A nanobody against a helical face of GrpE

A tryptophan in a loop stands out at this site, which is otherwise largely helical, with alanines set among larger hydrophobic and charged residues. The target is GrpE, a nucleotide exchange factor, from Streptosporangiales. All structures and binding changes here are computed predictions, not observations.

Target sequence: MIATQSATTRRETAARERDRQDAADRERRESHERLIEAAMKLRAHLEFVGRSRWPDMDARLARLEELATQISVASGILARFEDPDTIRAARALSKAAVELAADVAAGVGPEKEFRNRIAFEPLDALLDDFLALGGRDSAVVPVVVEKAPRRLLLPRR

Starting nanobody: QVQLQESGGGLEQPGGSLRLSCATSGVPLHPLEQGWYRQAPGKQRELVATFLFTFYPKYADFVEGRFTISRDNAKNTVYLQMNGLRPEDTAVYYCHALGYDSENGSVEEYWGQGTQVTVSS

Co-folded model of the target and the binder:
């Protein structure tokens, strides 16, 4: 009798623990996807803003800030679930993305046209490094993270 | 018109603390940066700490975790908590803001008058 009740309670406890583990695994995967998605959206928006003159620059700058915020939030959420190497890669990516966004915004001048070409290569390399970690066991080779430059703008041609 | 007013500077001993405040008046149309620079005698003005946009703190390397930037949006005020002060932190500290002005179609830069921080050896 006691053993039977113990076995039933152990099964219910194990099922609840499996459900918690499944939920945690899902949250981990979702936090990776949020960061990747936000970074890709920001990158696309920066390319769009950098190529055109727009009468709605206020709205574009507000959108840029919103995307930079999403990256920073996603990086912070991801830090709850990952190993130190993945956290470092996420922080490097979010830092580079936010700093690039700020540099692009600061370059807005008269006639609402950017005077500099945007250099995406450092951001793209950090995104690639982070994507490579998403397909690996956390015990695998550490990510080599390039330092993002403070000014990623190139002279206009 | 945007105006920045600093307060909280003064004289302190090494290892001591100060808290700088920068109140903003007027309406920055779209804030891009808001924070603190410093200039020691004979040196160029250099970044200490700033918010990128309204949320992302960025620090100069020499801060080494000793200073913390914060803000109170309700008061339009940015703070610099300075701990572990060293004699080399002696400088005039300037509040700085960078914002987009849609009427001019350009990013505008604003500076406060500066507040002296002195750390005696």
């Amino acid at each position: 009798m006691i053993a039977t009740q113990s076995a039933t309670t152990r099964r219910e406890t194990a099922a609840r623990e499996r459900d918690r583990q499944d939920a945690a695994d899902r949250e981990r995967r979702e936090s990776h996807e949020r960061l990747i998605e936000a970074a890709m959206k920001l990158r696309a928006h920066l390319e769009f803003v950098g190529r055109s003159r727009w009468p709605d620059m206020d709205a574009r700058l507000a959108r840029l800030e919103e995307l930079a915020t999403q990256i920073s939030v996603a990086s912070g959420i991801l830090a709850r679930f990952e190993d130190p190497d993945t956290i470092r890669a996420a922080r490097a990516l979010s830092k580079a993305a936010v700093e690039l966004a700020a540099d692009v915004a600061a370059g807005v001048g008269p006639e609402k046209e950017f005077r500099n070409r945007i250099a995406f290569e450092p951001l793209d390399a950090l995104l690639d490094d982070f994507l490579a970690l998403g397909g690996r066991d956390s015990a695998v080779v550490p990510v080599v993270v390039e330092k993002a430059p403070r000014r990623l703008l190139l002279p206009r041609r | 018109q945007v105006q920045l007013q600093e307060s909280g500077g003064g004289l302190e001993q090494p290892g001591g603390s100060l808290r700088l405040s920068c109140a903003t008046s007027g309406v920055p149309l779209h804030p891009l940066e808001q924070g603190w620079y410093r200039q020691a005698p004979g040196k160029q003005r250099e970044l200490v700490a700033t918010f990128l946009f309204t949320f992302y703190p960025k620090y100069a390397d020499f801060v080494e975790g000793r200073f913390t930037i914060s803000r109170d949006n309700a008061k339009n005020t940015v703070y610099l908590q300075m701990n572990g002060l060293r004699p080399e932190d002696t400088a005039v500290y300037y509040c700085h803001a960078l914002g987009y002005d849609s009427e001019n179609g350009s990013v505008e830069e604003y500076w406060g008058q500066g507040t002296q921080v002195t750390v005696s050896s």

Numbering is sequential along each chain, not by an antibody scheme. The starting design is the first running best.

Round 1 changes binder leucine 52 to isoleucine, phenylalanine 53 to isoleucine and phenylalanine 55 to serine, presumably making it a far inferior binder to the running best. The original CDR2 residues cover target helix surface including Val98, Ala102 and Ala68. The variant has no reliable pose, perhaps because two rings are gone.

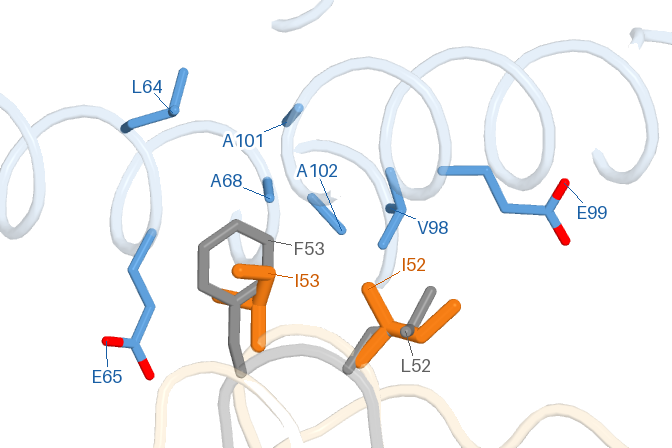
Binder Ile52 and Ile53 overlaid on the earlier pose near target Glu65, Val98 and Ala102, with old side chains gray, new ones orange and target residues blue. In every panel, a dashed line is a polar contact in that particular model; the text goes by what most predictions agree on, which may be fewer bonds.

Round 2 takes binder leucine 52 to phenylalanine, lysine 58 to serine and serine 106 to tyrosine. In silico, affinity falls far below the running best. Leu52 fits against target Val98, Glu99 and Ala102, while the other two only graze the target. A ring at 52 may crowd that fit, but the variant's placement is uncertain.

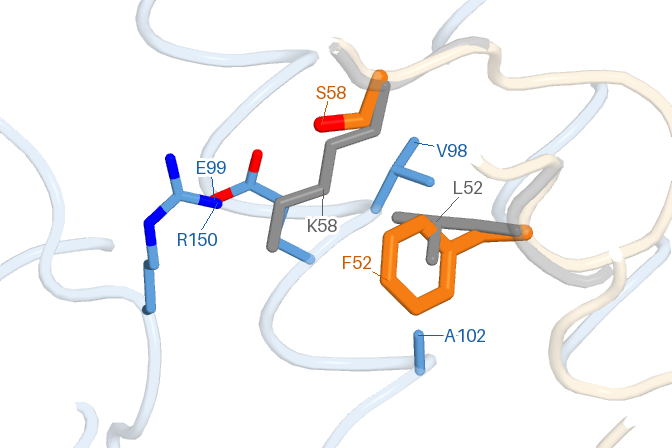
Binder Phe52 and Ser58 overlaid on the earlier pose near target Val98, Glu99 and Ala102.

Round 3 turns binder phenylalanine 53 to tyrosine, tyrosine 56 to glutamine and tyrosine 100 to valine. My guess from the modelling is that binding weakens greatly. Tyr56 lies on target Lys95 and Val98, and Tyr100 on Met57, Asp58, Leu61 and Val108. Smaller replacements would cover less of these patches, and no clear pose emerges.

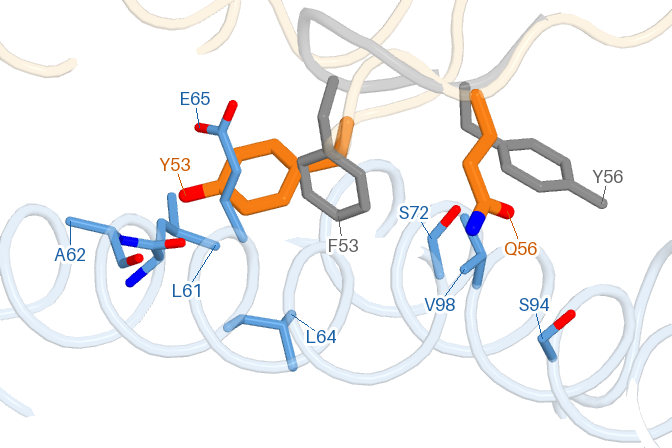
Binder Tyr53 and Gln56 overlaid on the earlier pose near target Leu64, Glu65 and Val98.

In round 4, binder leucine 32 to phenylalanine, phenylalanine 53 to tryptophan and phenylalanine 55 to tryptophan presumably leave binding far inferior to the running best. All three originals rest on target alanines, among them Ala105, Ala101 and Ala68. Alanines let a partner approach closely, so extra bulk may hold the helices away. The docking is unresolved.

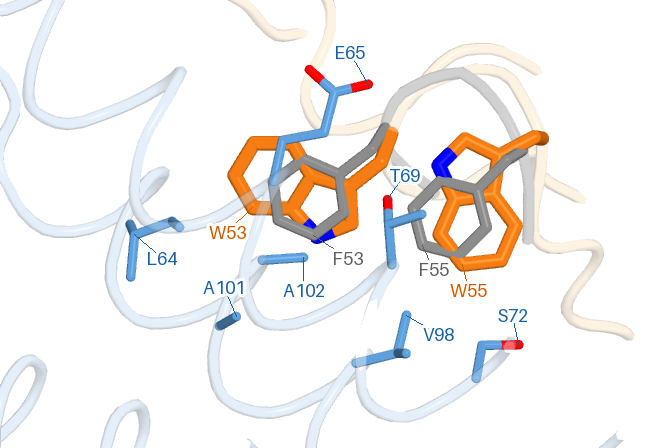
Binder Trp53 and Trp55 with target Glu65, Thr69 and Ala101.

Round 5 pairs binder phenylalanine 55 to leucine with serine 102 to glutamate, and computed affinity declines steeply relative to the running best. Ser102 hydrogen-bonds to target Asp58, which would probably repel a glutamate. The ring over target Ala68 and Thr69 also goes, and without a dependable pose the effects cannot be separated.

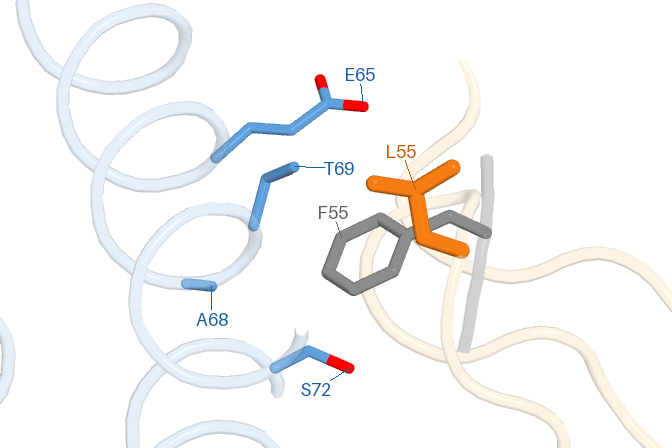
Binder Leu55 overlaid on the earlier pose near target Ala68 and Thr69.

Round 6 changes binder tyrosine 56 to tryptophan and valine 107 to glutamine. My prediction is that this weakens binding. Trp56 keeps target Lys95 and Val98 and adds Ser72 and Ser94. Gln107 hydrogen-bonds to the target's Ala106 backbone, but loses valine's packing and backbone-to-backbone bond with target Val108. That loss may outweigh the wider aromatic contact.

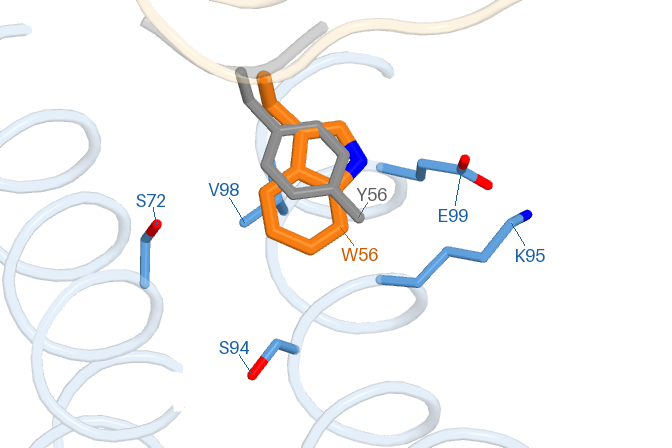
Binder Trp56 with target Ser72, Ser94, Lys95 and Val98.

In round 7, binder tyrosine 56 to glutamate, tyrosine 100 to asparagine and serine 106 to threonine give a presumably much poorer binder than the running best. Short polar groups seem poor substitutes for rings lying on target Val98 and Leu61. The model finds no convincing arrangement.

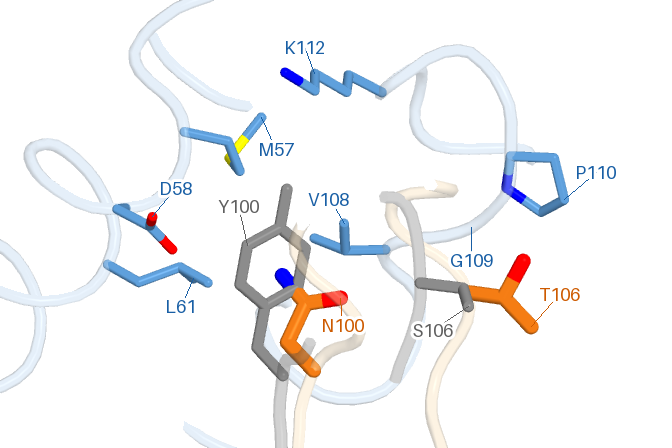
Binder Asn100 and Thr106 overlaid on the earlier pose near target Met57, Leu61 and Val108.

Round 8 takes binder leucine 32 to threonine, glycine 105 to threonine and serine 106 to tyrosine. In silico, affinity drops sharply from the running best. Leu32 covers target Ala105, while Gly105 and Ser106 skim the target loop at Gly109 and Pro110. Lost cover or crowding could contribute, but the pose is too uncertain to tell.

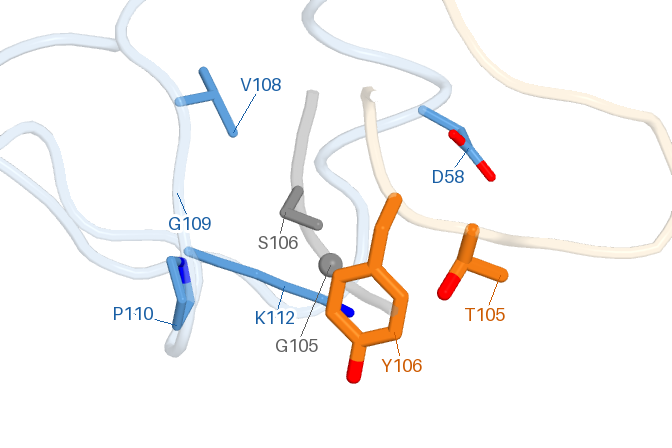
Binder Thr105 and Tyr106 overlaid on the earlier pose near target Gly109 and Pro110.

Round 9 combines binder leucine 52 to lysine with glycine 105 to arginine, which I expect to weaken binding severely. Lysine might pair with target Glu99, but it also brings charge to the nonpolar Val98 and Ala102 that leucine covers. No trustworthy pose supports such a pairing.

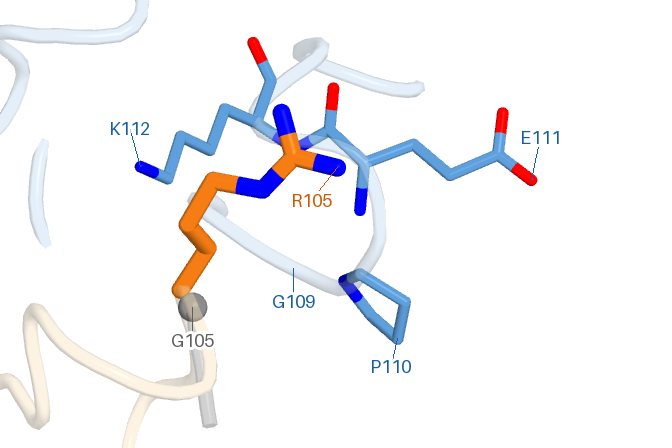
Binder Arg105 overlaid on the earlier pose near target Pro110, Glu111 and Lys112.

In round 10, binder phenylalanine 53 to arginine, threonine 54 to leucine and tyrosine 59 to alanine presumably put binding far behind the running best. Leucine lacks the hydroxyl Thr54 can offer target Glu65, and arginine brings charge where Phe53 meets target Ala101 and Ala102. Tyr59 has no steady contact to lose. The variant cannot be placed reliably.

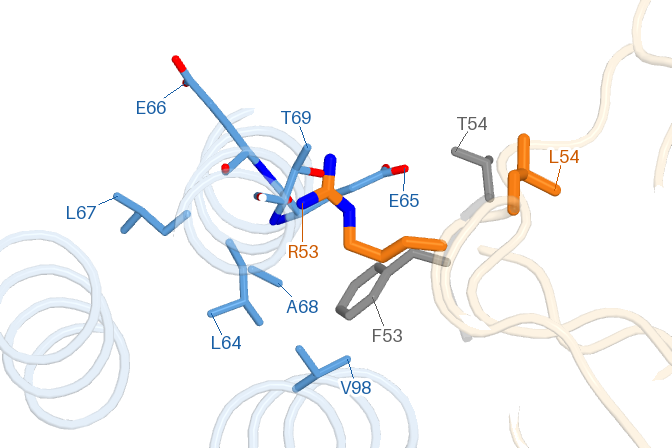
Binder Arg53 and Leu54 overlaid on the earlier pose near target Leu64, Glu65 and Ala68.

Round 11 turns binder leucine 32 to methionine and glycine 105 to aspartate, and modelled affinity declines heavily against the running best. Methionine keeps hydrophobic character for target Ala105, and Gly105 makes only glancing contact. These contacts do not explain the result, and the new pose is indeterminate.

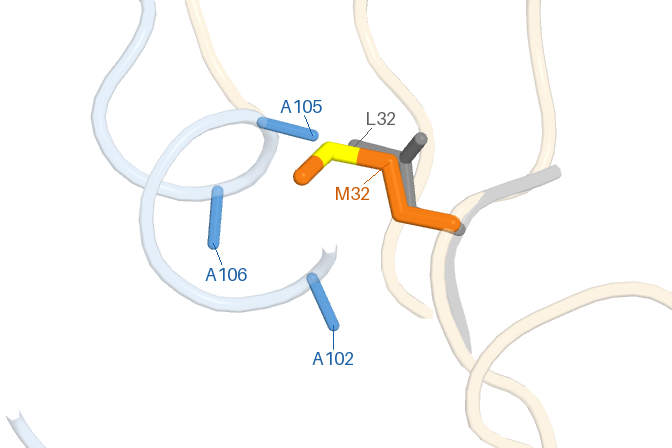
Binder Met32 overlaid on the earlier pose near target Ala102, Ala105 and Ala106.

Round 12 changes binder leucine 32 to lysine and glycine 105 to leucine. My guess is a much weaker predicted interaction. Target Ala105 offers a lysine no charge partner, and leucine may restrict the binder's CDR3 loop. Neither idea can be checked without a credible pose.

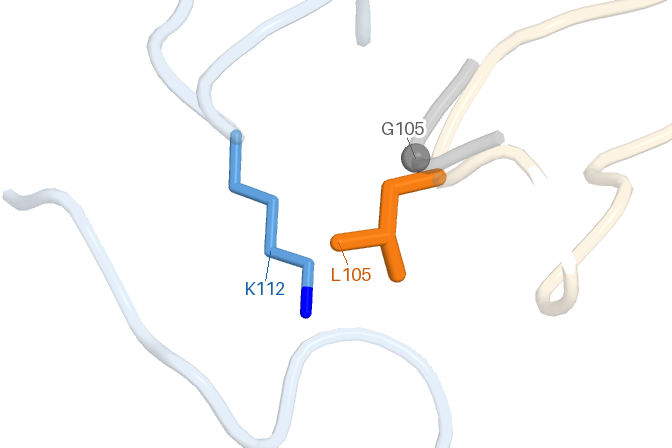
Binder Leu105 overlaid on the earlier pose near target Lys112.

In round 13, binder leucine 32 to glutamine, phenylalanine 55 to valine and tyrosine 100 to tryptophan presumably make binding inferior to the running best. The decline is milder than most so far, though docking remains uncertain. Tryptophan may preserve some aromatic cover of target Met57 and Leu61, but its effect is not isolated.

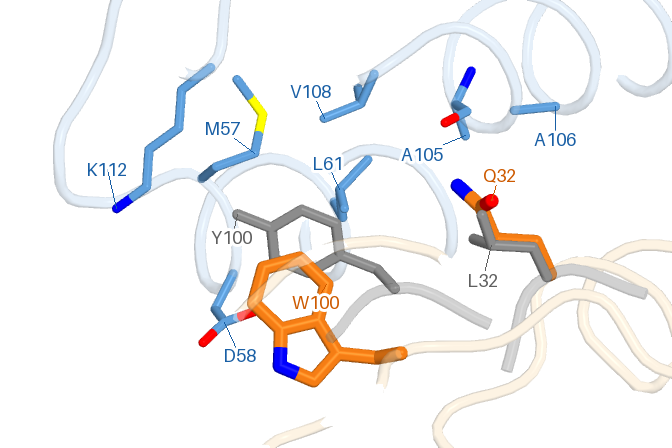
Binder Trp100 and Gln32 overlaid on the earlier pose near target Met57, Leu61 and Ala105.

Round 14 takes binder leucine 52 to histidine and serine 106 to phenylalanine. In silico, affinity ends far below the running best, with no settled pose. Every replacement of Leu52 has fared badly, suggesting its shape suits target Val98 and Ala102, although each comes with other changes.

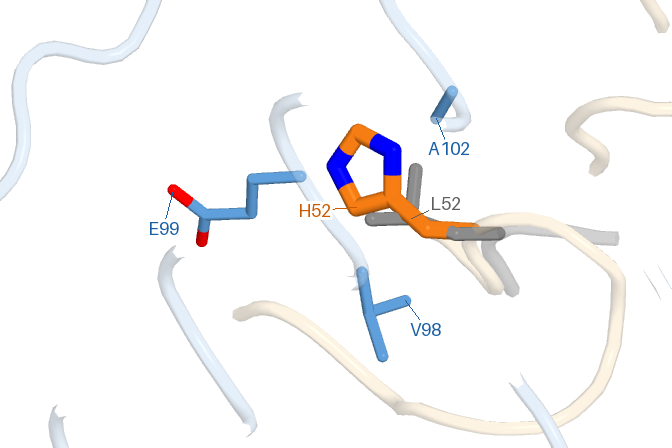
Binder His52 overlaid on the earlier pose near target Val98, Glu99 and Ala102.

Round 15 pairs binder phenylalanine 55 to methionine with serine 102 to asparagine, and I expect greatly weakened binding. A flexible chain may cover target Ala68 and Thr69 less well than a flat ring. Asparagine could still hydrogen-bond to target Asp58, but no firm pose shows whether it does.

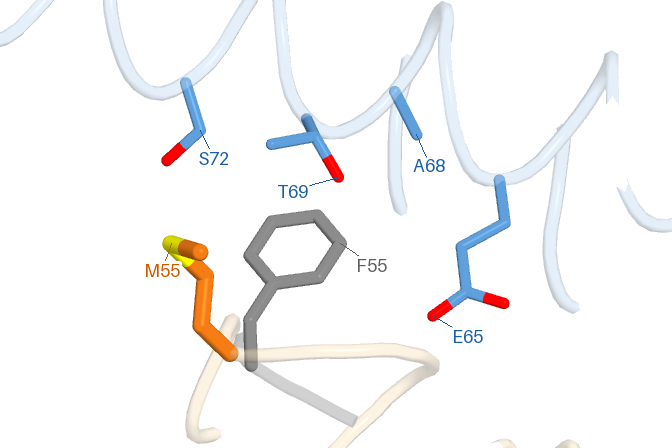
Binder Met55 overlaid on the earlier pose near target Ala68 and Thr69.

In round 16, binder tyrosine 56 to asparagine and tyrosine 100 to leucine presumably yield a binder far inferior to the running best, which is still the starting design. The model cannot place it securely. Leucine's hydrophobicity near target Leu61 seems insufficient when both rings go together.

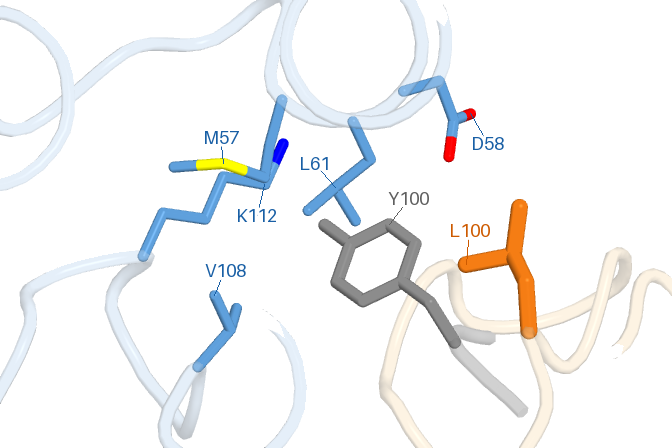
Binder Leu100 overlaid on the earlier pose near target Met57, Leu61 and Val108.

Round 17 changes binder leucine 98 to valine, glycine 105 to asparagine and valine 107 to serine. In silico, affinity improves over the running best, and all three are carried forward. Binder Val98 still contacts target Ala106, and Asn105 only brushes the target. Ser107 gives up packing on target Val108 but, unlike the earlier glutamine, keeps the backbone bond to it. It also adds a hydrogen bond to the target's Ala105 backbone. Elsewhere, binder Lys58 now rests against target Glu99. The added bond plausibly helps, though credit cannot be divided.

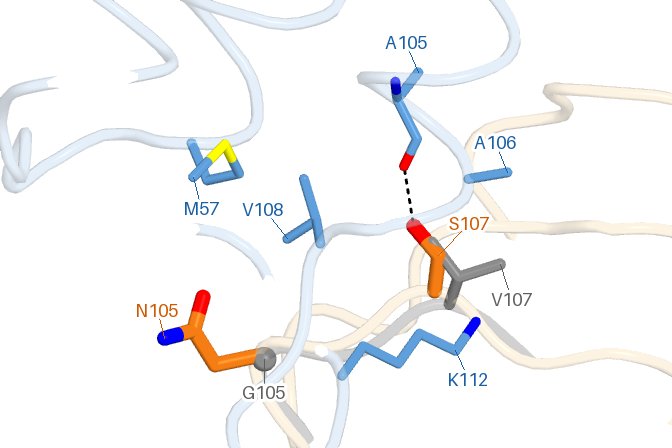
Binder Ser107 and Asn105 with target Ala105, Ala106 and Val108.

Round 18 takes binder histidine 30 to arginine and serine 102 to arginine. My prediction is that binding strengthens greatly over the running best, and both are kept. Arg30 retains histidine's packing on target Leu61 and Ala62 and adds a salt bridge to Asp58. Ser102, by now only grazing that aspartate, becomes an arginine that also bridges to it. Long, positive side chains seem well suited to this carboxylate, although neither is tested alone. Binder Phe55 loses a contact with target Ser72.

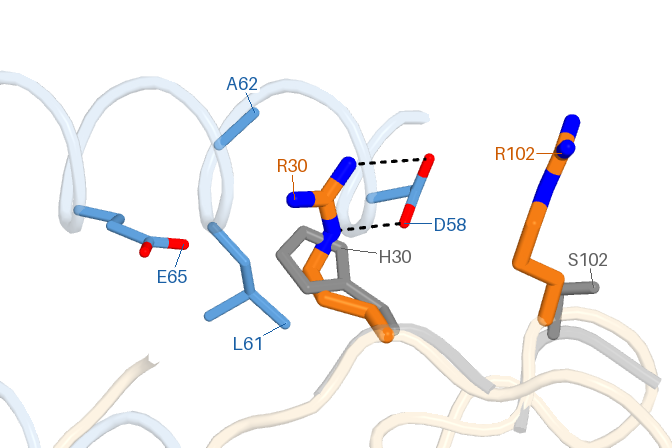
Binder Arg30 and Arg102 with target Asp58, Leu61, Ala62 and Glu65.

The round 18 design is the overall best, predicted to bind far better than the start and with a confidently modelled interface. It carries Arg30, Val98, Arg102, Asn105 and Ser107.

Final nanobody: QVQLQESGGGLEQPGGSLRLSCATSGVPLRPLEQGWYRQAPGKQRELVATFLFTFYPKYADFVEGRFTISRDNAKNTVYLQMNGLRPEDTAVYYCHAVGYDRENNSSEEYWGQGTQVTVSS

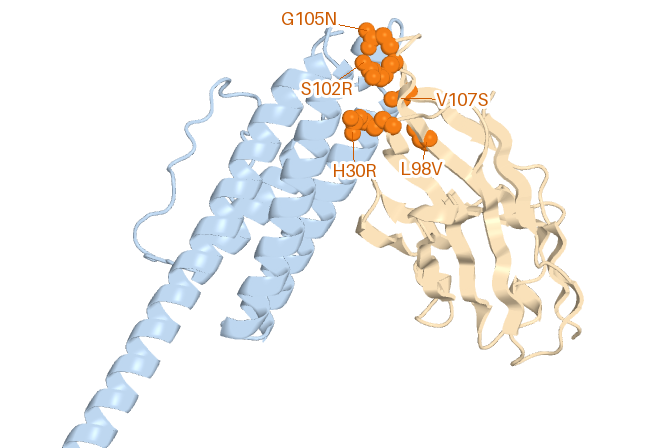
The whole final complex, target pale blue and binder pale orange, with side chains that differ from the start as orange spheres.

The predictions favor a close-fitting hydrophobic center on this target. Binder Phe53 lies across target Leu64, Glu65, Ala68, Val98, Ala101, Ala102 and Ala105, supported by binder Leu32 and Leu52. Binder Phe55, Tyr56 and Tyr100 extend aromatic cover to target Thr69, Lys95 and the Met57 and Leu61 patch, while binder Val98 suffices against target Ala106.

Around that center, they favor arginines at binder 30 and 102 for target Asp58, lysine at binder 58 for a salt bridge to target Glu99, and threonine at binder 54 for hydrogen bonds to target Glu65. Binder 107 appears to suit a small hydroxyl side chain that preserves backbone pairing with target Val108.

The predictions discourage stripping the rings, adding bulk or charge over the target's alanines, and placing an acid beside its Asp58, though all these lessons come from combined replacements. Binder Glu33 remains close to the like-charged target Asp103, and whether relieving that would help is untested.